The target was cytochrome-c peroxidase from Cystobacterineae.

Target sequence: MKRNRLWLGVGLMSLGALSTSCSKEAPAPQAAPAPTAAAPAESAPAAAAPEPPPQMAYAKLVSFFRPSASQAAVAKKDTPERIALGRMLFFENRLSKNHDISCNSCHDLASFGVDGKATSDGHKGQKGSRNSPTVFHAAGHVAQFWDGRAATLEDQASGPMMNPAEMAMPSEKHVLATLNSIPQYVKAFKVAFPGDKKPVSVTNAARSIAAFERELLTTSRFDKYLAGDEQALSEQERRGLNIFASSGCTTCHNGPSVGGTSFQKLGLIEDYPTEDKGRYDVTQNEEDLHKFRVPTLRNVEKTGPWFHDGSVKELATAVRLMGKHQLGTTLSDSEVDDIVAFLKSLTGELPGPELLSPPELPPSTASTPKPDPT

Starting minibinder, 72 residues: MTIREKLAKKAEEHGMTFEQLEKKTEDGGPKGLSKFVLEHPFPKEVKNNDDFQEFNILQIELFKPYKEKRKQ

Backbone model:
């Protein structure tokens, strides 16, 4: 059925290819308001009737998933020197036109790699139309950005620096002038890329940032459960896992990242009102209309607001909308509560401050380009 | 090979016939498919994101008939 006002109102604002921020993405039209009221507060589990034991054996349930640690193999080629340089660059505000935005500004590592906003702030406070996805577990994704327009972390890492709506550096030459003006960066690039005749480059900056981002993994209680500790999850969390699998969530949210490995249409079973063309903006293929990368559900409790545009403000509402639009199912309040409990078991421990705290960055010199607020 | 033939071969490599997947999905959509896979778990050889991506691709074609039936 046509939803005229829901699709047409902001079609011109859906410039999905425009926003390449610190994971900011192009405007989606306002998603239709979630019709479902927020679930009540859960100060105690709803007095749900005792659930029968799960009908599925543990081994069958866990077959959908793999431990977070299985993702570490992707980082095998990274050197400590590239990781250390990448950490410096991730926090480096001088890689923005006004020296006021870094990768960490939108991907706050202390906040599970997000900024908690529907859309992030770029240069001069500009905003995109898409939510900045967490940088944690991004290495496990099939591609980067909501529409998958960057195939790798390396491809993604250089884009925001020169995007006028993000970090807004005027050119690669300006990036190199900044880095070359700081002797400690010149040394760090030489050390990280030995044998490279021109080690200070945007390519090597992107490689270093990507190496650091591959370290951004968390391990959760769910990983203990996958390793055989069935009591690492509460009874409610185990019920939630059973419902998550038996309802069909695992058809897309599977593997080590509980997602990240495919593209899927938002509104797969029941149309979801959105003007965001998604992957169509990348491929120009009609089959890709409204397709997005399936996100990781690891740390999802902490990475709201939800959906590609940040339009969903409650995790329980996101679960209910996923049931309706992706599965064709109306989940009961008790099923939603149990799934939400399971999703909270995917919240990991953040790495220590040696990885996540801002490093002490080397000082500017007289030749370092000045901040430019324009 | 057609996309359907590739999907059928992949499903059989992982302990499922394509016809079993089609029937479960046609009748029950994502829920039906998930229940079938729970009865026929992913093999141990399915380990990393690329392996899971291949399984996820199989599902794109399987949901079309269910979606069409719901619109009738």
């Amino acid at each position: 059925m046509k939803r005229n006002r829901l699709w047409l109102g902001v079609g011109l604002m859906s410039l999905g290819a425009l926003s390449t921020s610190c994971s900011k993405e192009a405007p989606a039209p306002q998603a239709a308001p979630a019709p479902t009221a927020a679930a009540p507060a859960e100060s105690a589990p709803a007095a749900a009737a005792p659930e029968p034991p799960p009908q599925m054996a543990y081994a069958k349930l866990v077959s959908f998933f793999r431990p977070s640690a299985s993702q570490a193999a992707v980082a095998k080629k990274d050197t400590p020197e590239r990781i250390a340089l990448g950490r410096m660059l991730f926090f480096e505000n001088r890689l923005s036109k006004n020296h006021d935005i870094s990768c960490n500004s939108c991907h706050d590592l202390a906040s599970f790699g997000v900024d908690g906003k529907a859309t992030s702030d770029g240069h001069k406070g500009q905003k995109g139309s898409r939510n900045s996805p967490t940088v944690f577990h991004a290495a496990g994704h099939v591609a980067q950005f909501w529409d998958g327009r960057a195939a790798t972390l390396e491809d993604q890492a250089s884009g925001p620096m020169m995007n006028p709506a993000e970090m807004a550096m005027p050119s690669e030459k300006h990036v190199l002038a900044t880095l070359n003006s700081i002797p400690q960066y010149v040394k760090a690039f030489k050390v990280a890329f030995p044998g490279d005749k021109k080690p200070v480059s945007v390519t090597n900056a992107a490689r270093s940032i990507a190496a650091f981002e591959r370290e951004l993994l968390t391990t959760s209680r769910f990983d203990k459960y996958l390793a055989g500790d069935e009591q690492a999850l509460s009874e409610q969390e185990r019920r939630g896992l059973n419902i998550f699998a038996s309802s069909g969530c695992t058809t897309c949210h599977n593997g080590p990242s509980v997602g990240g490995t495919s593209f899927q249409k938002l509104g797969l079973i029941e149309d979801y009102p959105t003007e965001d063309k998604g992957r169509y903006d990348v491929t120009q293929n009609e089959e890709d209309l409204h397709k997005f990368r399936v996100p990781t559900l690891r740390n999802v409790e902490k990475t709201g607001p939800w959906f590609h545009d940040g339009s969903v403000k409650e995790l329980a509402t996101a679960v209910r909308l996923m049931g309706k639009h992706q599965l064709g199912t109306t989940l009961s309040d008790s099923e939603v509560d149990d799934i939400v409990a399971f999703l909270k078991s995917l919240t990991g421990e953040l790495p220590g401050p040696e990885l996540l705290s801002p490093p002490e960055l080397p000082p500017s010199t007289a030749s370092t380009p000045k901040p430019d607020p324009t | 090979m057609t996309i359907r033939e590739k999907l059928a071969k992949k499903a059989e490599e992982h302990g499922m016939t394509f016809e079993q997947l089609e029937k479960k999905t046609e009748d029950g959509g994502p829920k039906g498919l998930s229940k079938f896979v729970l009865e026929h778990p992913f093999p141990k050889e399915v380990k990393n994101n690329d392996d899971f991506q291949e399984f996820n691709i199989l599902q794109i074609e399987l949901f079309k008939p269910y979606k069409e039936k719901r619109k009738q």

All structures and outcomes here were computed rather than measured, and real binding may differ.

The first candidate carried P43M+F63V, and predicted affinity rose sharply. In the binder's loop, Pro43 had made no lasting contact, whereas Met43 lay against the target's Ser63 and Phe64 and hydrogen-bonded through its backbone to Arg66. Proline lacks both methionine's reach and a backbone NH, which may explain the gain. In binder helix 4, Val63 gave up most of the phenylalanine's packing on target Thr251 and Leu268. Both mutations went forward in the reference, the best design so far.

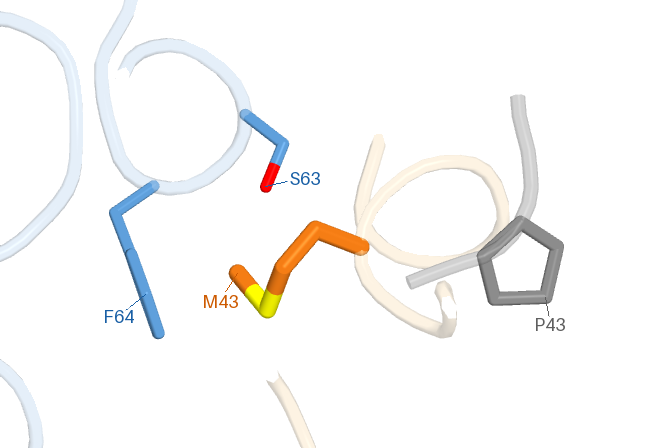
P43M beside target Ser63 and Phe64, with the old binder laid onto the new pose, the old side chain gray, the new one orange and target residues blue. Here and below, any dashes link polar atoms that lie close in one sampled model; the discussion ignores those that don't recur across predictions.

With K31L+Q59L+R70W, predicted affinity fell far below the reference. The binder's Lys31 had rested on target Ser247, Gln59 had hydrogen-bonded to the backbone of target Thr251, and Arg70 had formed a salt bridge with target Glu270. The candidate could not be placed reliably, but hydrophobic replacements presumably forfeited those polar bonds.

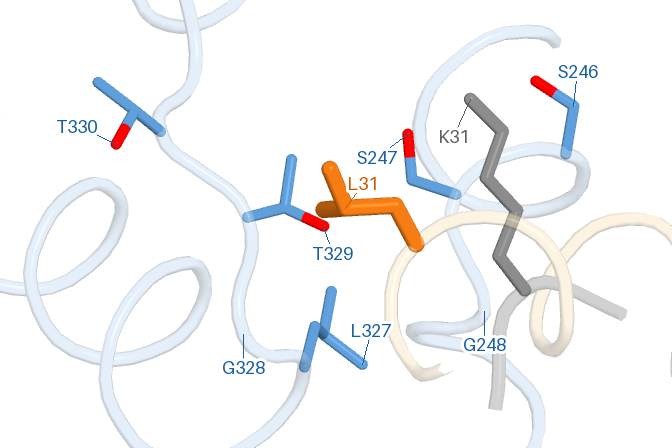
K31L, overlaid on the reference pose, near target Ser247, Gly248 and Leu327.

E39I+F52W+K64L was strongly disfavored by the calculation. Binder Glu39 and Lys64 had only grazed the target, while Phe52 in helix 4 had sat against the target's Arg66, Asn254, Gly255 and Thr261. Tryptophan may have been too bulky for that polar patch, though no dependable pose emerged to show it.

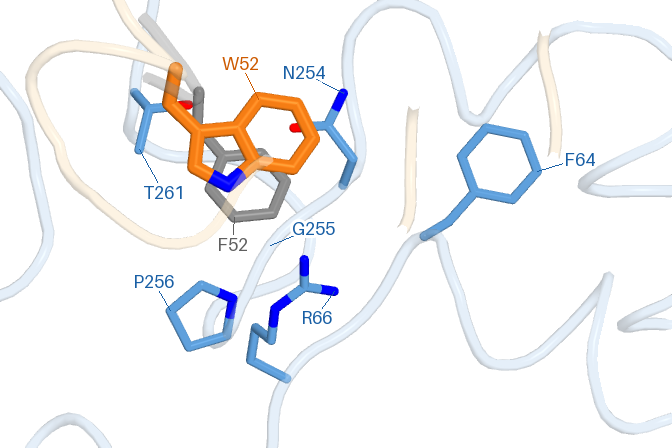
F52W, overlaid on the reference pose, among target Arg66, Asn254, Gly255 and Thr261.

L38I+P41D made the modelled interaction much stronger. In binder helix 3, Ile38 kept the leucine's contacts with target Phe64 and Ala245 and exchanged Met56 and Lys60 for Leu61. In the loop, Asp41 brushed target Lys60 and Ser63, where proline had held no contact. A better hydrophobic fit or attraction to the lysine could have outweighed the loss of binder Ser34's hydrogen bond to the target's Ala245 backbone. This candidate became the reference.

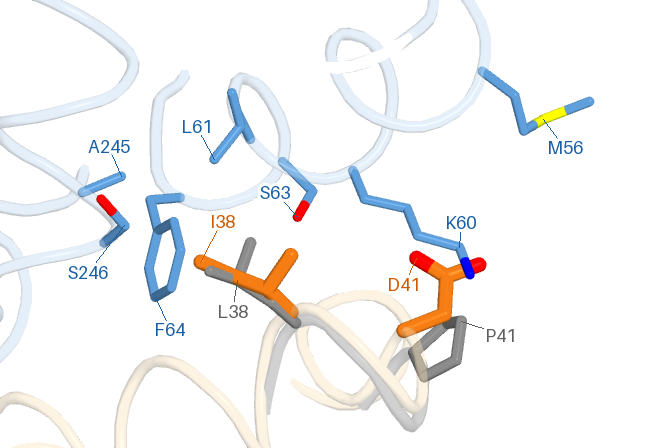
L38I+P41D with target Met56, Lys60, Leu61, Ser63, Phe64 and Ala245.

For K31H+E39Y, predicted affinity was much lower. In helix 3, Lys31 had leaned on target Ser247, and Glu39 had hydrogen-bonded to target Lys60. That bond used the binder's backbone, which tyrosine could also supply, and with the new placement uncertain, the contacts left the drop unexplained.

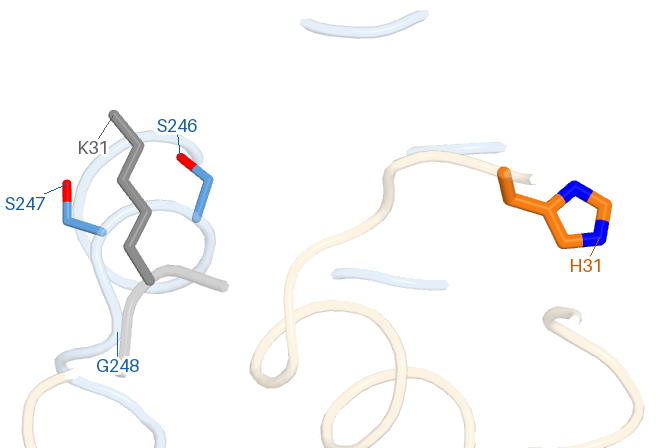
K31H, overlaid on the reference pose, beside target Ser246, Ser247 and Gly248.

I38L+V63L was computed to be highly unfavorable. Back as leucine, binder residue 38 touched target Met56 instead of Leu61, Phe64 and Ala245, and binder Leu63 found no steady partner. The binder shifted, gaining a salt bridge from Asp41 to target Lys60 but pulling Pro30 off target Ile269. Isoleucine's branching near the backbone may have suited the Phe64 patch better, although neither mutation was tested alone.

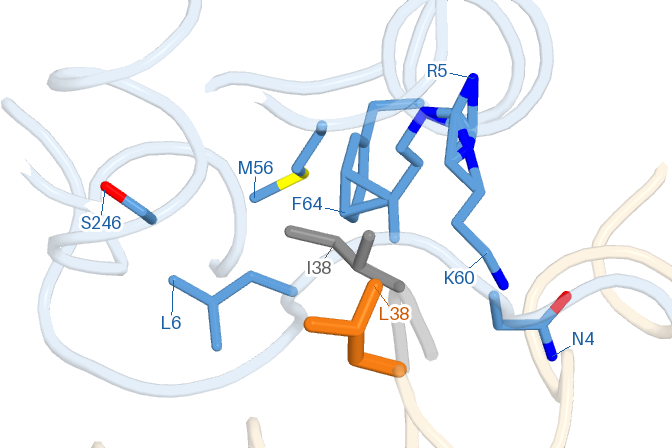
I38L with target Met56, Lys60, Phe64 and Ser246.

Next came S34Y+F52Q+V63F, and predicted affinity was higher. Where serine had made only glancing contacts, Tyr34 reached from helix 3 to cover target Gly248, Thr251 and Leu327. Gln52 hydrogen-bonded to target Asn254 and the Thr251 backbone, suggesting that an amide suited this polar patch better than a ring. The restored Phe63 settled on the target's hydrophobic Leu268 and Ile269. The binder also moved, forming a salt bridge between its Asp41 and target Lys60, while its Lys31 and Val37 left target Ser247 and Phe64, respectively. Credit could not be divided, and all three mutations entered the reference.

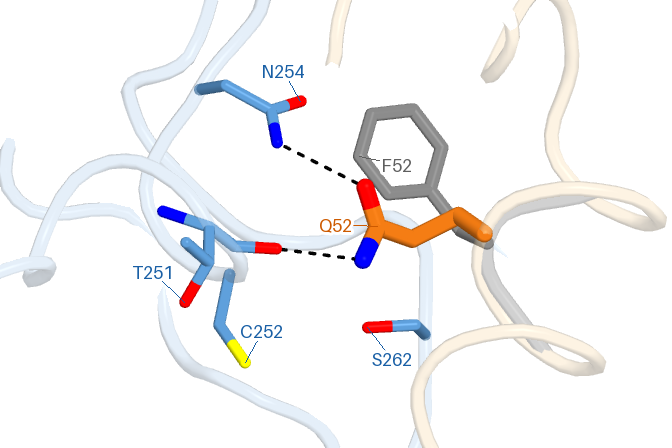
F52Q, with the old binder laid onto the new pose, near target Thr251, Cys252, Asn254 and Ser262.

The modelled interaction got much weaker with Q53F+R70Q. Binder Gln53 had hydrogen-bonded to the backbone of target Phe263, and Arg70 had paired with target Glu270 while lying along Ile269 and Gly328. Neither replacement kept a stable contact. Probably the phenyl ring could not replace the hydrogen bond, and glutamine lacked arginine's length and charge.

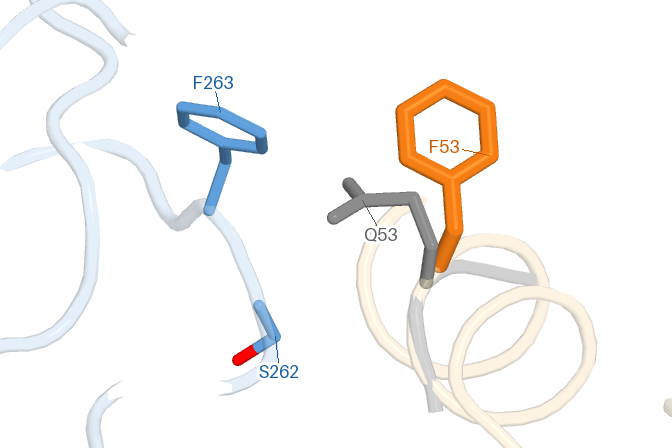
Q53F beside target Ser262 and Phe263.

Under M43Y+Q59Y+I60L, predicted affinity fell steeply. Binder Met43 had fitted against target Phe64 and Thr251, Ile60 against target Gln264 and Leu268, and Gln59 had skimmed the surface nearby. Two rigid tyrosines might have crowded this region, but the calculation gave no trustworthy arrangement to confirm that.

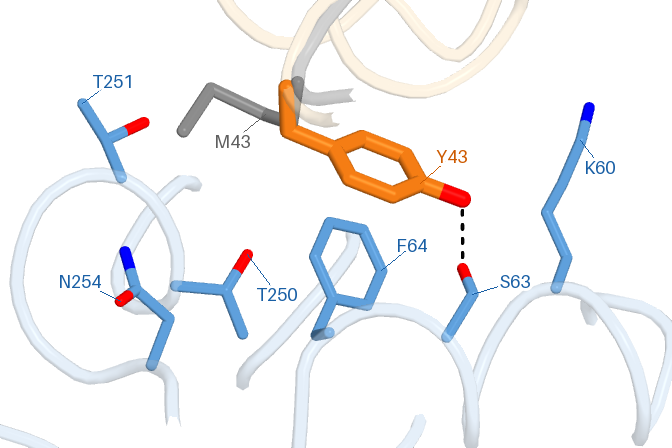
M43Y with target Lys60, Ser63, Phe64 and Thr251.

P30R+N56M was heavily disfavored by the calculation. In helix 4, Asn56 had hydrogen-bonded to target Ser262 and the Phe263 backbone, and through its own backbone to target Gln264. Met56 offered only packing, and binder Arg30 lost the proline's contact with target Ile269. As the binder shifted, its Gln52 and Gln53 lost their bonds to target Asn254 and Phe263. The target's strand seemed to need a polar partner more than added hydrophobic surface.

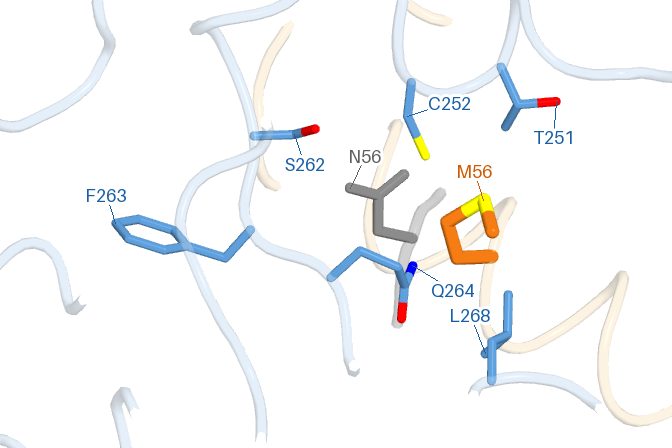
N56M among target Thr251, Ser262, Phe263, Gln264 and Leu268.

V37N+E39Q+R70N gave a far lower predicted affinity. Binder Val37 had scarcely met the target, and Glu39 had bonded through its backbone, so the clearest sacrifice was Arg70's salt bridge to target Glu270. That remained an inference, since the candidate's position on the target was unresolved.

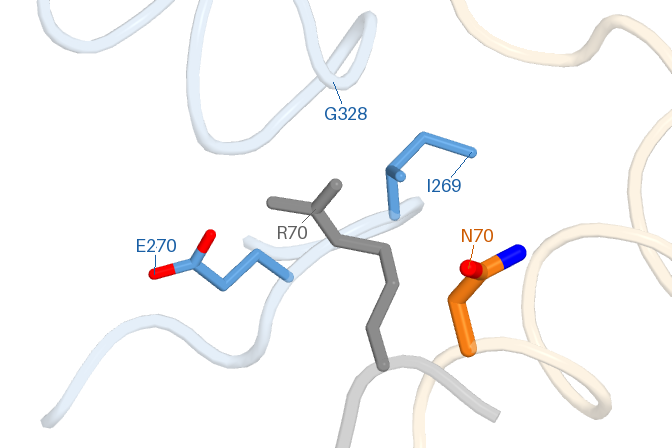
R70N near target Ile269, Glu270 and Gly328.

M43W+Q53L+I57S was computed to be unfavorable. Binder Trp43 kept target Phe64 but traded Thr251 for Lys60 and Ser63, and binder Ile38 came away from target Met56 and Phe64, perhaps displaced by the larger ring. Leu53 still touched target Phe263, without glutamine's hydrogen bond. A new bond from Ser57 to target Lys291 apparently did not compensate.

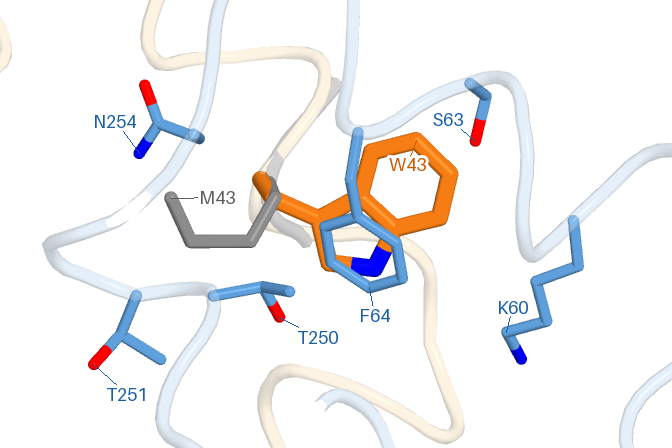
M43W with target Lys60, Ser63, Phe64 and Thr251.

With P30A+N49A+N56L, the modelled interaction became far weaker. Ala30 preserved the proline's contacts, but Ala49 no longer reached target Thr261, and Leu56 lay on target Gln264 and Lys291 without any of the asparagine's hydrogen bonds. The binder moved, taking its Met43 off target Phe64. As with methionine, a nonpolar residue at position 56 was a plausible cause.

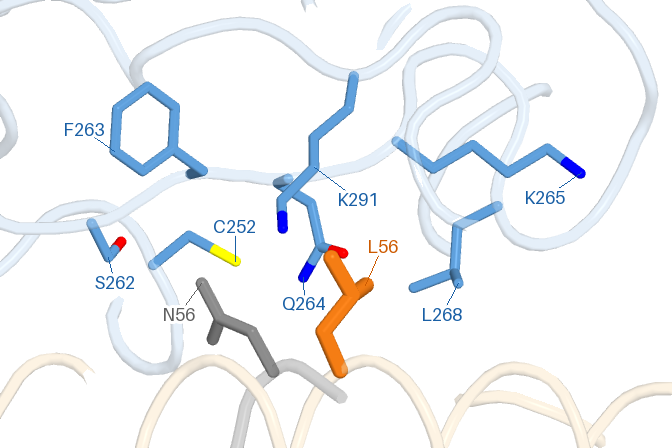
N56L among target Ser262, Phe263, Gln264 and Lys291.

Y34H+N49D left predicted affinity about the same. Binder His34 retained target Gly248 and Thr251, though not Leu327, and Asp49 rested on target Thr261 as asparagine had. Binder Phe55 also gained contact with target Thr251. A smaller ring and a similarly shaped acid seemed to be tolerated, and the reference stayed in place.

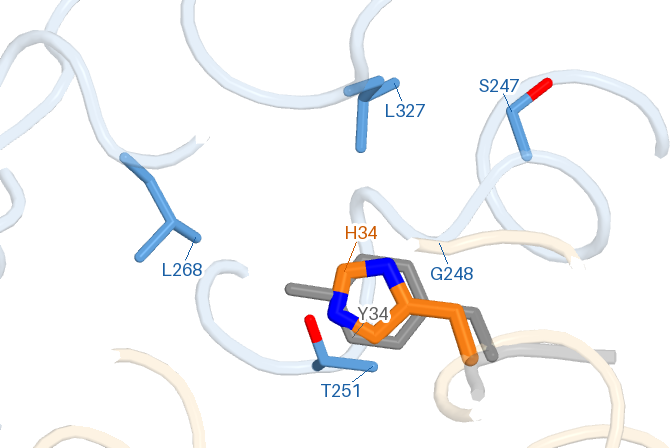
Y34H beside target Gly248, Thr251 and Leu327.

E61K+F63L was computed to be roughly neutral. Binder residue 61 had no lasting target contact with either charge, and Leu63 covered target Leu268 and Ile269 as phenylalanine had. In this pose, the patch appeared to accept a hydrophobic side chain with or without a ring. Neither mutation was kept.

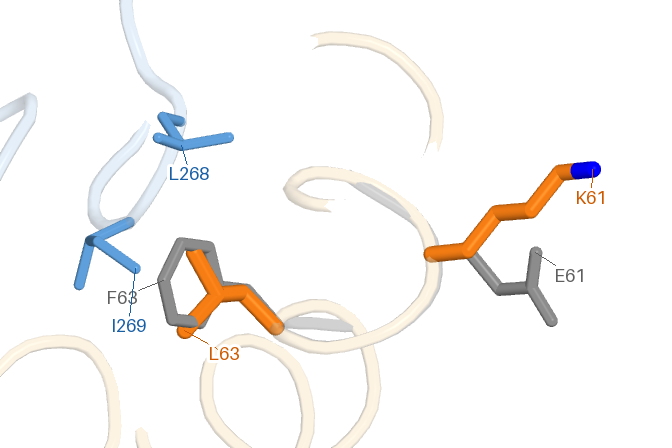
E61K+F63L with target Leu268 and Ile269.

The best design overall was the seventh candidate, with a confidently modelled interface and a predicted affinity far above the start. It carried S34Y+L38I+P41D+P43M+F52Q, position 63 having returned to phenylalanine.

Final sequence: MTIREKLAKKAEEHGMTFEQLEKKTEDGGPKGLYKFVIEHDFMKEVKNNDDQQEFNILQIELFKPYKEKRKQ

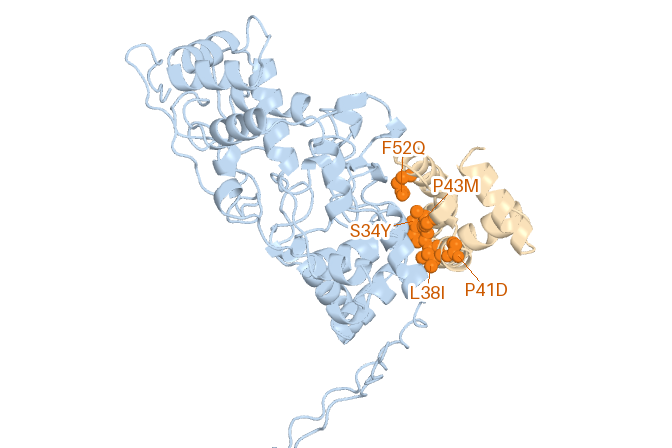
The whole final complex, with the target pale blue, the binder pale orange and side chains that differ from the start as orange spheres.

The predictions favored a binder that joined two hydrophobic patches with a polar middle. Around target Phe64, they preferred a branched Ile38 and a flexible Met43, with an acidic Asp41 facing target Lys60. Against target Gly248 and Thr251, they favored a ring at binder position 34, either tyrosine or histidine. In the middle, the binder's amides Gln52, Gln53 and Asn56 supplied hydrogen bonds to target Asn254, Ser262 and the backbone of Thr251 and Phe263. The target's Leu268 and Ile269 were covered by the binder's Pro30, Ile60, Tyr66 and phenylalanine or leucine at 63. Beside them, the binder's basic Lys67, Arg70 and Lys71 paired with target Glu270 and Asp271.

The calculation disfavored candidates that put nonpolar residues at binder positions 53 or 56, placed large aromatics at 43, returned 38 to leucine or removed Arg70. Because mutations always came in groups, each of these preferences was an inference. Together they favored keeping the binder's hydrogen bonds and salt bridges, and adding hydrophobic contact only where it did not cost those bonds.